Interviewer: The surface this antibody Fv covers combines a helix face, neighbouring strands and a loop. It belongs to a DUF6894 domain-containing protein from Hyphomicrobium.

The target is: MRYYFHLESGTNIHIDPRGVDFERRTDVINHASAMARDLGDDERWVGWSLRVIDEGNAEVFCVPIRASVLSTK

The starting design is: VH: QVQLQQSGPRLVRPSQTLSLTCAISGDSIRSYGMSWSWIRQSPSRGLEWLGRTIPGSKFVNDYAVSVKSRITVNPDTSRNQFTLQLNSVTPEDTALYYCAREYMYLPSDDIWGQGTLVTVSS VL: QSALTQPASVSGSPGQSITISCTGTSSDVGRSNYVSWYQQHPDKAPKVLLYEYSGRSSGVSSRFSGSKSGNTASLTISGLQAEDQADYHCSSIAGGGTYVFGGGTKLTVL

Predicted complex (target, then binder):
Amino acid sequence: MRYYFHLESGTNIHIDPRGVDFERRTDVINHASAMARDLGDDERWVGWSLRVIDEGNAEVFCVPIRASVLSTK
Amino acid sequence: QVQLQQSGPRLVRPSQTLSLTCAISGDSIRSYGMSWSWIRQSPSRGLEWLGRTIPGSKFVNDYAVSVKSRITVNPDTSRNQFTLQLNSVTPEDTALYYCAREYMYLPSDDIWGQGTLVTVSS
Amino acid sequence: QSALTQPASVSGSPGQSITISCTGTSSDVGRSNYVSWYQQHPDKAPKVLLYEYSGRSSGVSSRFSGSKSGNTASLTISGLQAEDQADYHCSSIAGGGTYVFGGGTKLTVL
């Protein structure tokens, strides 16, 4: 099934226009979690959320993007 | 600066496997928000997106339907490169092959390799 | 065959404006605003000019503009210059996240 990984903050949205196919829902959640951690290195995205939508437009997962503690330079 | 440098053989016989390598400098293959793609160009077909590998805890592959049964894109994190393997080639696979880094979100921010002309012929 | 239809060639004189069309279907160009335009000079890789049908990539002249209506996107080049002579490609995102390209348009500056 195809899943879309949008970046959202209130009414502000950066759309994932292509999405990615996954066979297992646990792999989707793991991928989204890893992505959110890495996006936390970019202060532009800190405080946003990574919202995962399936191709039926249903929310599957949502994770906040928090600042990376290791990237405090 | 980010650069993509392609390598691989330029002549492949029918029924064999086409293999190309794209080496990445100035960026990491593990950079999230990026995907690593192969695109080809021929006079008869124009530009054709073939597939990509996407960084994650595991890399996830995404392939065009037209080649899905024959294509593999392999990331190599230790060498910071990725490869194209296209099995069972025919003369219809003769094309100029590009690798590219694509930003997964808008606005687009693509970086392309120099291109490799591959001829499939006896 | 390419999924998106572009004219095979267009020509114009320096200083003129030209428009290149890119026609798809309701499943790609008509589905969303995710249309891109690429410029390709001979022996070079394509470069993104426009994204999201009208947004200009960094460093791209305002002489390049885009529009979209229904199933057709258009690239307009105003104030045509000799260095604009190149191939131009459109792309869209179809259902299932598939990138689809037009057949390309050769622009000749007379």
């Amino acid at each position: 099934m195809r899943y879309y990984f949008h970046l959202e903050s209130g009414t502000n949205i950066h759309i994932d226009p292509r999405g990615v196919d996954f066979e297992r829902r646990t792999d989707v959640i793991n991928h989204a979690s890893a992505m959110a951690r890495d996006l936390g290195d970019d202060e532009r995205w800190v405080g946003w959320s990574l919202r995962v939508i399936d191709e039926g437009n249903a929310e599957v997962f949502c994770v906040p993007i928090r600042a990376s503690v290791l990237s405090t330079k | 600066q980010v650069q993509l440098q392609q390598s691989g053989p330029r002549l492949v016989r029918p029924s064999q496997t086409l293999s190309l390598t794209c080496a990445i400098s100035g960026d990491s293959i593990r950079s999230y928000g990026m995907s690593w793609s192969w695109i080809r160009q021929s006079p008869s077909r124009g530009l054709e997106w073939l597939g990509r590998t996407i960084p994650g805890s595991k890399f996830v592959n995404d392939y065009a339907v037209s080649v899905k049964s024959r294509i593999t894109v392999n990331p190599d994190t230790s060498r910071n490169q990725f490869t194209l393997q296209l099995n069972s080639v025919t003369p219809e696979d003769t094309a100029l092959y590009y690798c590219a880094r694509e930003y997964m979100y808008l606005p687009s921010d693509d970086i392309w390799g120099q291109g490799t002309l591959v001829t499939v012929s006896s | 065959q390419s999924a998106l239809t572009q004219p095979a060639s267009v020509s114009g004189s320096p200083g003129q404006s030209i428009t290149i069309s890119c026609t798809g279907t309701s499943s790609d160009v008509g589905r969303s605003n995710y249309v891109s335009w690429y410029q390709q000079h001979p022996d070079k890789a394509p470069k993104v000019l426009l994204y999201e049908y009208s947004g200009r990539s960094s460093g791209v002249s305002s002489r390049f503009s885009g529009s979209k209506s229904g199933n057709t996107a258009s690239l307009t080049i105003s104030g045509l210059q000799a260095e604009d002579q190149a191939d131009y490609h459109c792309s869209s995102i179809a259902g299932g996240g598939t990138y689809v390209f037009g057949g390309g348009t050769k622009l000749t500056v007379l």

How do they meet?

Designer: With each chain numbered sequentially, VH lies against target Ala34, Met35 and Asp38 on the helix and reaches Phe5 and Leu7 on a strand. Both VH and VL meet the target loop carrying Pro17 and Arg18. All structures and binding effects here are computed, so experiments might show something different.

Interviewer: What does VH E102Q with VL G96W do?

Designer: VH Glu102 forms a salt bridge with target Arg18, and the VL Gly96 backbone hydrogen-bonds to target Arg2. The variant is a far poorer predicted binder than the start. It has no reliable pose. Losing the charge or crowding the glycine site could be responsible.

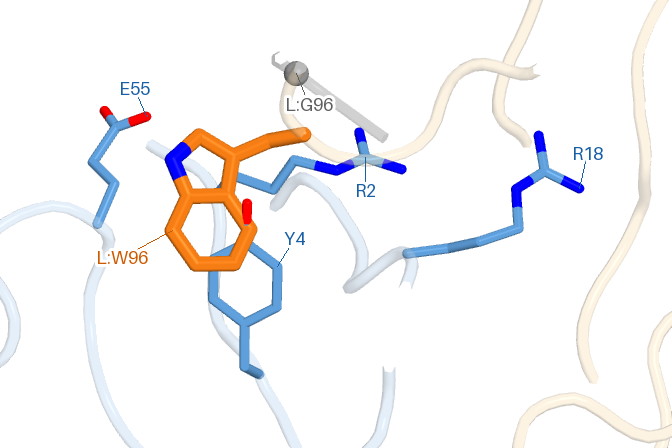
VL G96W overlaid on the starting pose near target Arg2, Tyr4, Arg18 and Glu55, with the old residue gray, the new orange and the target blue. Each close-up shows one of several predicted models, with close polar atoms joined by dashes; only those that persist from model to model count as bonds in the text.

Interviewer: And VH Y32K/I54Q?

Designer: VH Tyr32 rests against target Ala34, Met35 and Asp38, and VH Ile54 against target Val20. This variant scores below the start. The lysine keeps those helix contacts and adds a salt bridge to Asp38, but the glutamine only grazes target Val20 and His31, and VH Arg52 loses its hydrogen bond to target Gly19. The new charge pair may not repay those losses.

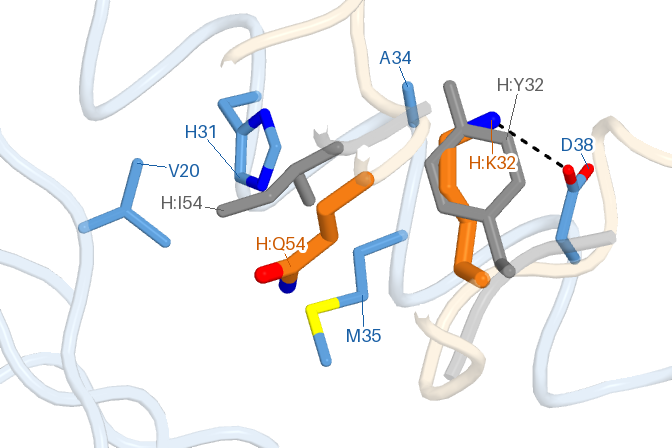
VH Y32K/I54Q with target Val20, His31, Ala34, Met35 and Asp38.

Interviewer: How about VH V60W/E102Y?

Designer: VH Val60 touches target Val20 and Phe22, while VH Glu102 pairs with target Arg18. The variant is predicted to bind far worse than the start, and its placement is uncertain. Removing the acid is again a suspect, though either bulky ring might also fit badly.

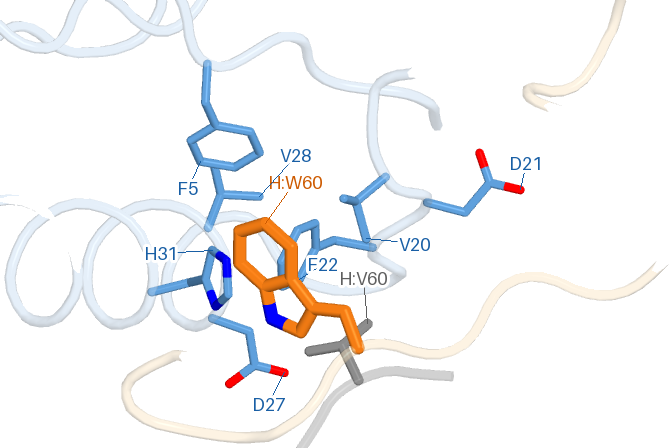
VH V60W overlaid on the starting pose near target Val20, Phe22 and His31.

Interviewer: What happens with VH R52E/E102D?

Designer: VH Arg52 lies against target Arg18, the partner of VH Glu102. It also sits near target Arg2 and bonds to the Gly19 backbone. The pair is computed to be unfavorable relative to the start. VH Glu52 now bridges to Arg18, but the shorter VH Asp102 makes no steady contact, suggesting that the relocated bridge is an incomplete replacement.

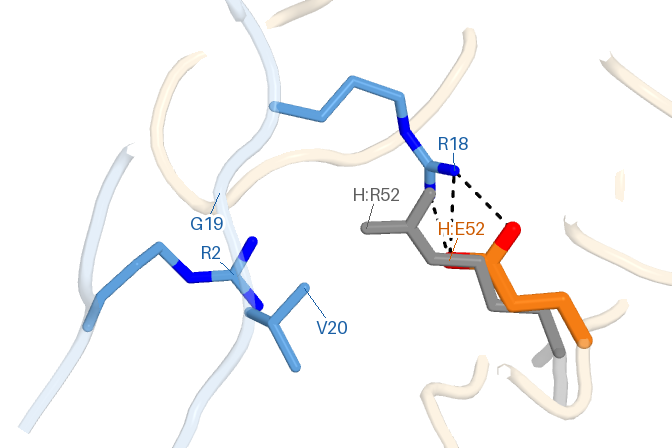
VH R52E with target Arg2, Arg18, Gly19 and Val20.

Interviewer: And VH S31N with VL Y99L?

Designer: VH Ser31 has no stable contact, and VL Tyr99 leans on target Arg18. This variant is a better predicted binder and becomes the working design. The asparagine only brushes target Asp38, as the leucine does Arg18. Elsewhere, VH Tyr32 and Pro55 gain contacts with target His31, and VH Tyr103 hydrogen-bonds to target Asp42, so the benefit may be indirect.

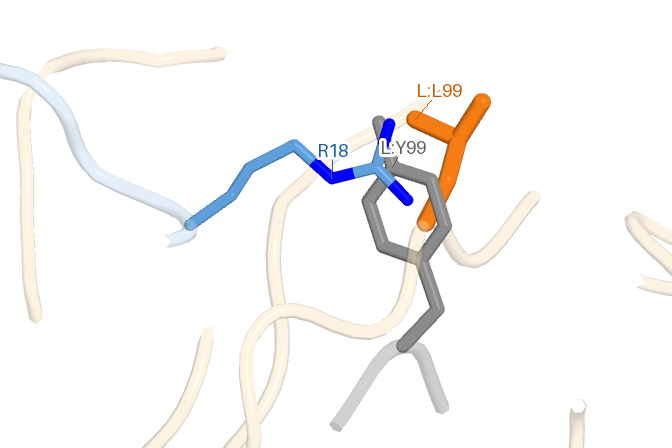
VL Y99L beside target Arg18.

Interviewer: What about VH R30Y with VL E52L?

Designer: VH Arg30 skims target Asp38, and VL Glu52 hydrogen-bonds to target His14. The variant scores far below the working design. No dependable pose emerges. Leucine cannot make that hydrogen bond, which may matter, but the two effects cannot be separated.

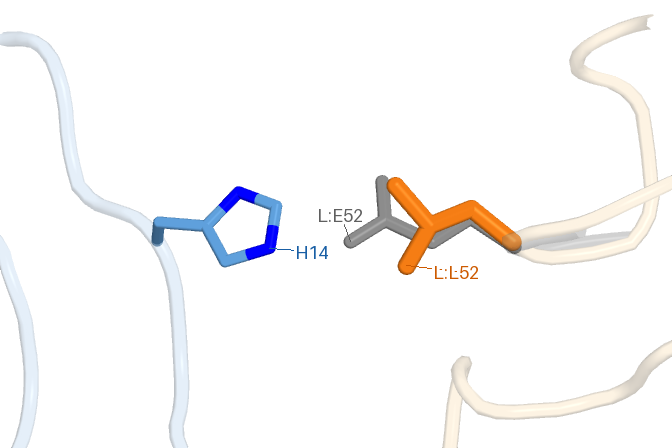
VL E52L overlaid on the working design's pose beside target His14.

Interviewer: How does VH Y103M with VL I93L fare?

Designer: VH Tyr103 hydrogen-bonds to target Asp42 and Trp45, and VL Ile93 sits against target Pro17 and Arg18. The variant is expected to be a weaker binder. The leucine keeps both loop contacts, but the methionine finds no steady partner, and the salt bridge from VH Asp109 to target Arg44 disappears. A flexible chain may support this region less well than a ring.

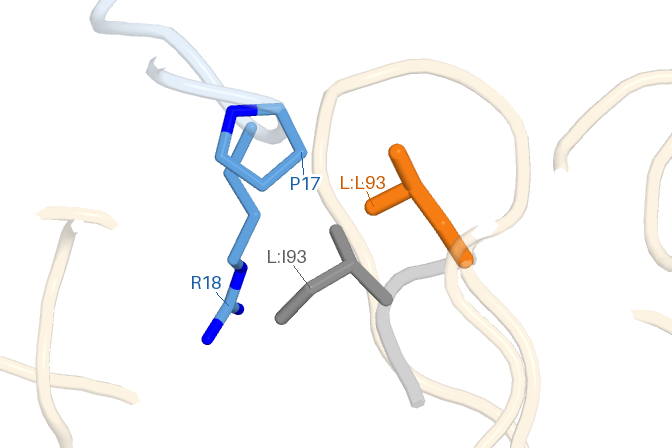
VL I93L with target Pro17 and Arg18.

Interviewer: And VH Y103F with VL Y34F?

Designer: VH Tyr103 has those same hydrogen bonds, and VL Tyr34 touches target Pro17. This variant is predicted to bind better, and both substitutions are carried forward. VH Phe103 settles against target Leu39 and Trp45, while VL Phe34 reaches target Ile15 as well as Pro17. Rings without hydroxyls plausibly suit these nonpolar patches, though neither substitution can take sole credit.

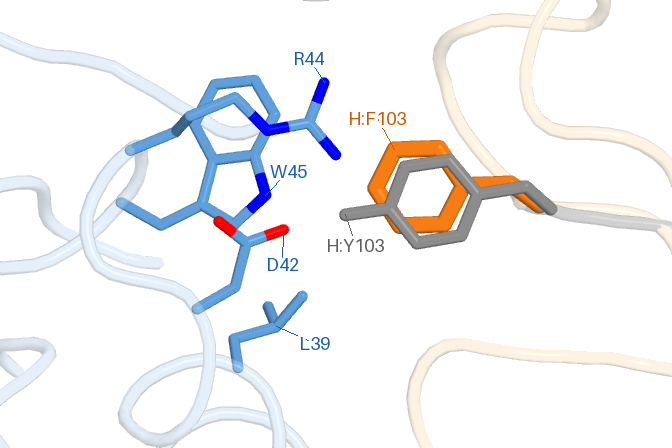
VH Y103F with target Leu39, Asp42, Arg44 and Trp45.

Interviewer: What does VH R52K/M104G do?

Designer: VH Arg52 contacts target Arg18 and the Gly19 backbone, and VH Met104 covers target Asp16 and Met35. The variant is a much poorer predicted binder, with no trustworthy pose. Lysine keeps the charge but lacks arginine's flat, hydrogen-bonding tip, while glycine removes packing and may loosen the loop. Either could contribute.

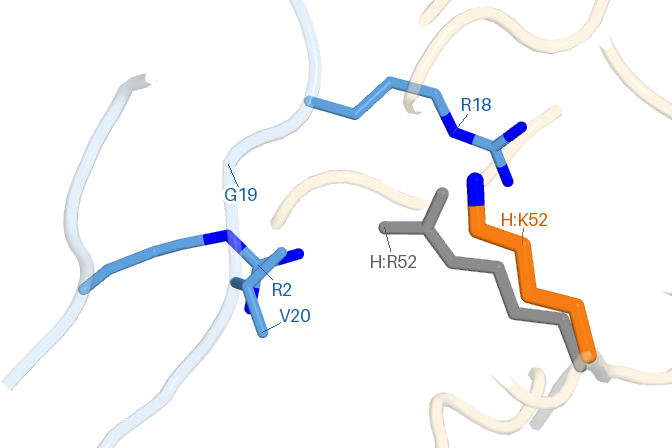
VH R52K overlaid on the working design's pose near target Arg2, Arg18, Gly19 and Val20.

Interviewer: How about VH P55T/V60S?

Designer: The VH Pro55 backbone hydrogen-bonds to target His31, and VH Val60 rests on target Val20. The variant scores above the working design and replaces it. Both new residues touch those partners only lightly. VL Leu99 gains packing against target Arg18, while VH Trp49 loses it and VL Phe34 leaves target Ile15. These contacts do not explain the improvement.

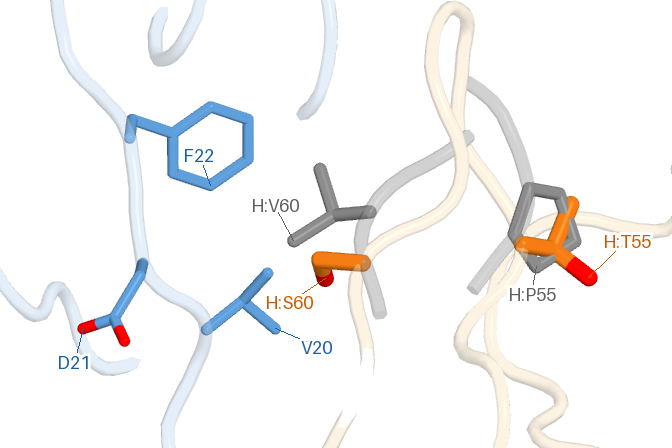
VH P55T/V60S with target Val20, Asp21 and Phe22.

Interviewer: And VH Y32F/L106N?

Designer: VH Tyr32 spans target His31, Ala34, Met35 and Asp38, and VH Leu106 lies against target Trp45. The variant is expected to be a much weaker binder. The pose moves, putting the phenylalanine by target Asn12, His14 and Trp48, and the asparagine faintly against Arg18. A polar residue may suit Trp45 poorly, or the tyrosine hydroxyl may matter.

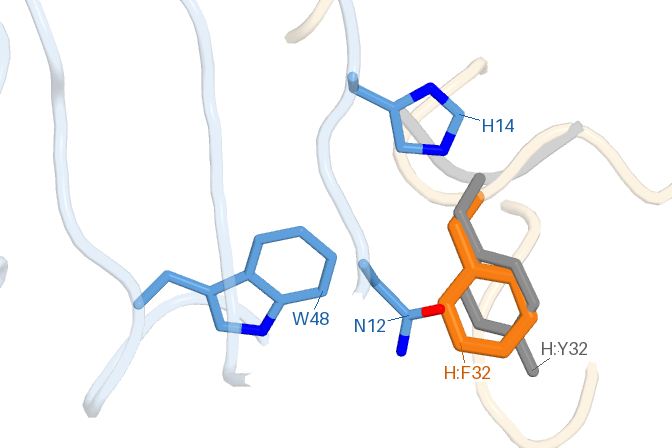
VH Y32F near target Asn12, His14 and Trp48, with the working design overlaid on the variant's pose.

Interviewer: What happens with VL R31F/G96D?

Designer: VL Arg31 and Gly96 make glancing contact with target Pro17 and Arg2, respectively. The pair is computed to be strongly unfavorable. The binder shifts, and neither new residue holds a contact. Both variants replacing this glycine fare badly, hinting that its small size or flexibility matters, although each carries another substitution.

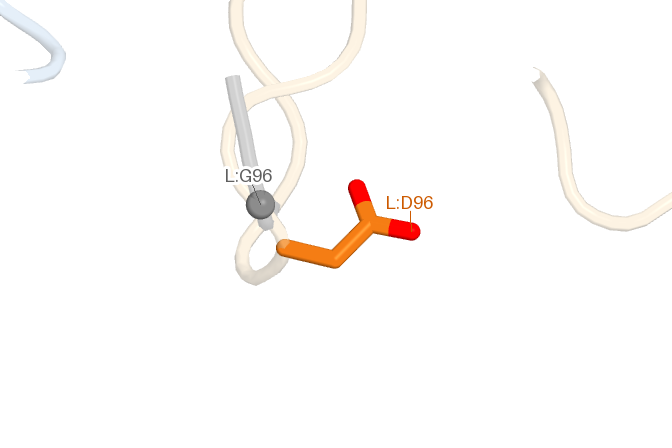
VL G96D, with the working design overlaid on the variant's pose and no target residue near enough to draw.

Interviewer: What about VH I54V with VL E52Q?

Designer: VH Ile54 presses on target Val20, and VL Glu52 now just reaches target His14. The variant is predicted to bind far worse. In a changed pose, the valine grazes target Arg44 and the glutamine hydrogen-bonds to target His31. Reduced packing or lost charge may contribute, but it is unclear why such conservative changes cost so much.

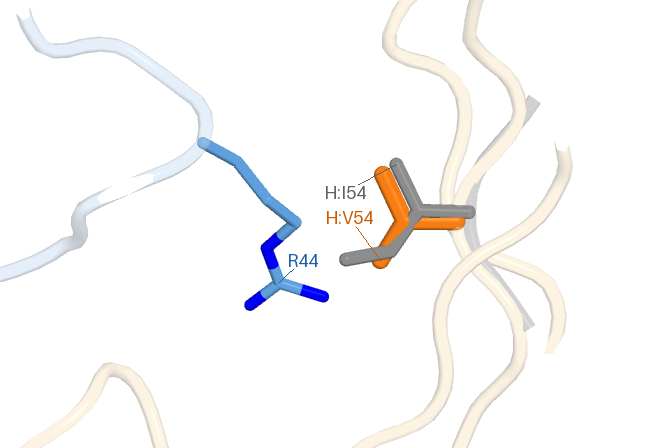
VH I54V near target Arg44, with the working design overlaid on the variant's pose.

Interviewer: And VH N31L/Y105F?

Designer: VH Asn31 brushes target Asp38. VH Tyr105 hydrogen-bonds to the target Phe5 backbone and nestles among Phe5, Leu7, His14, Asp16 and Met35. The variant scores about level with the working design, which stays unchanged. The leucine rests on Asp38, and the phenylalanine gives up the hydrogen bond while adding target His6 and Leu50. Extra packing may offset the lost bond.

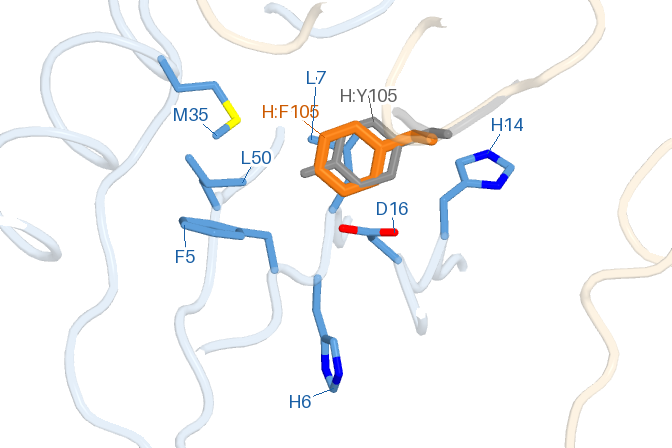
VH Y105F with target Phe5, His6, Leu7, His14, Asp16, Met35 and Leu50.

Interviewer: How does VH D109W with VL I93Y fare?

Designer: VH Asp109 forms a salt bridge with target Arg44, and VL Ile93 covers target Pro17 and Arg18. The variant scores far below the working design. The binder is displaced, leaving the tryptophan without a steady partner and the tyrosine skimming target Asp38 and Asp41. The bridge from VH Glu102 to Arg18 also goes. Lost charge and added bulk are both plausible causes.

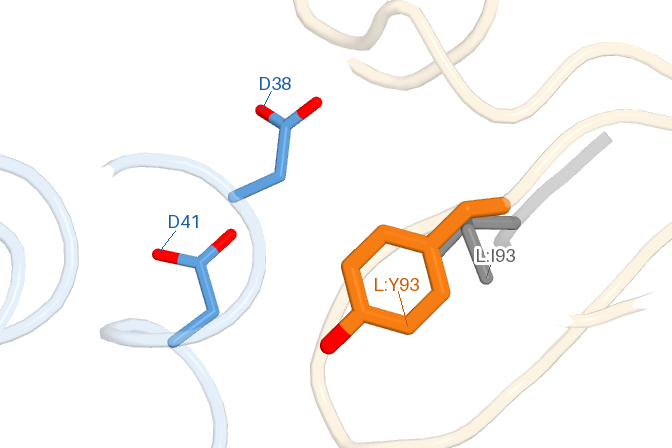
VL I93Y near target Asp38 and Asp41, with the working design overlaid on the variant's pose.

Interviewer: Which design is best overall?

Designer: The one carrying VH S31N/P55T/V60S/Y103F and VL Y34F/Y99L. It is a far better predicted binder than the start, and its interface is modelled with confidence.

Its sequence is: VH: QVQLQQSGPRLVRPSQTLSLTCAISGDSIRNYGMSWSWIRQSPSRGLEWLGRTITGSKFSNDYAVSVKSRITVNPDTSRNQFTLQLNSVTPEDTALYYCAREFMYLPSDDIWGQGTLVTVSS VL: QSALTQPASVSGSPGQSITISCTGTSSDVGRSNFVSWYQQHPDKAPKVLLYEYSGRSSGVSSRFSGSKSGNTASLTISGLQAEDQADYHCSSIAGGGTLVFGGGTKLTVL

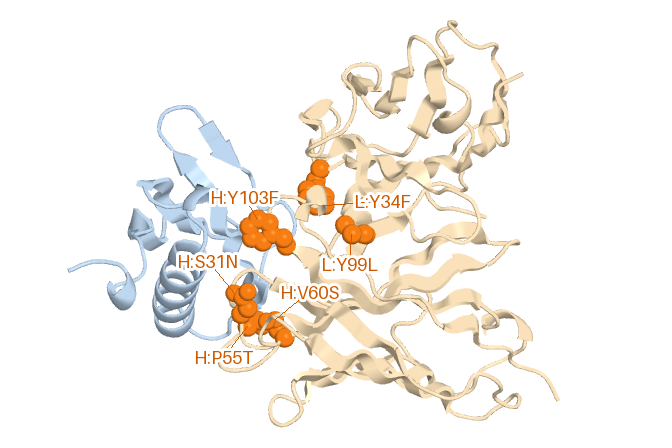
The whole final complex, with the target pale blue, the binder pale orange and side chains that differ from the start as orange spheres.

Interviewer: So what does this target want from a binder?

Designer: The substitutions come in pairs, so individual preferences are inferences. At the target loop, the predictions favor a glutamate at VH 102 to pair with Arg18, and nonpolar VL Phe34, Ile93 and Leu99 around Pro17 and Arg18. VH Arg52 bonds to target Gly19 despite the nearby positive charges, and VH Ile54 covers target Val20.

On the helices and strands, they favor aromatic and hydrophobic side chains: VH Tyr32 along the helix from target His31 to Asp38, VH Met104 on target Met35, VH Phe103 and Leu106 on target Trp45, and tyrosine or phenylalanine at VH 105 by target Phe5 and Leu7. The acidic VH Asp62 and Asp109 meet target Arg2 and Arg44, respectively.

The predictions disfavor variants that remove the acid at VH 102, VH 109 or VL 52, add bulk at VL 93 or VL 96, or make VH 54, 104 or 106 smaller or more polar.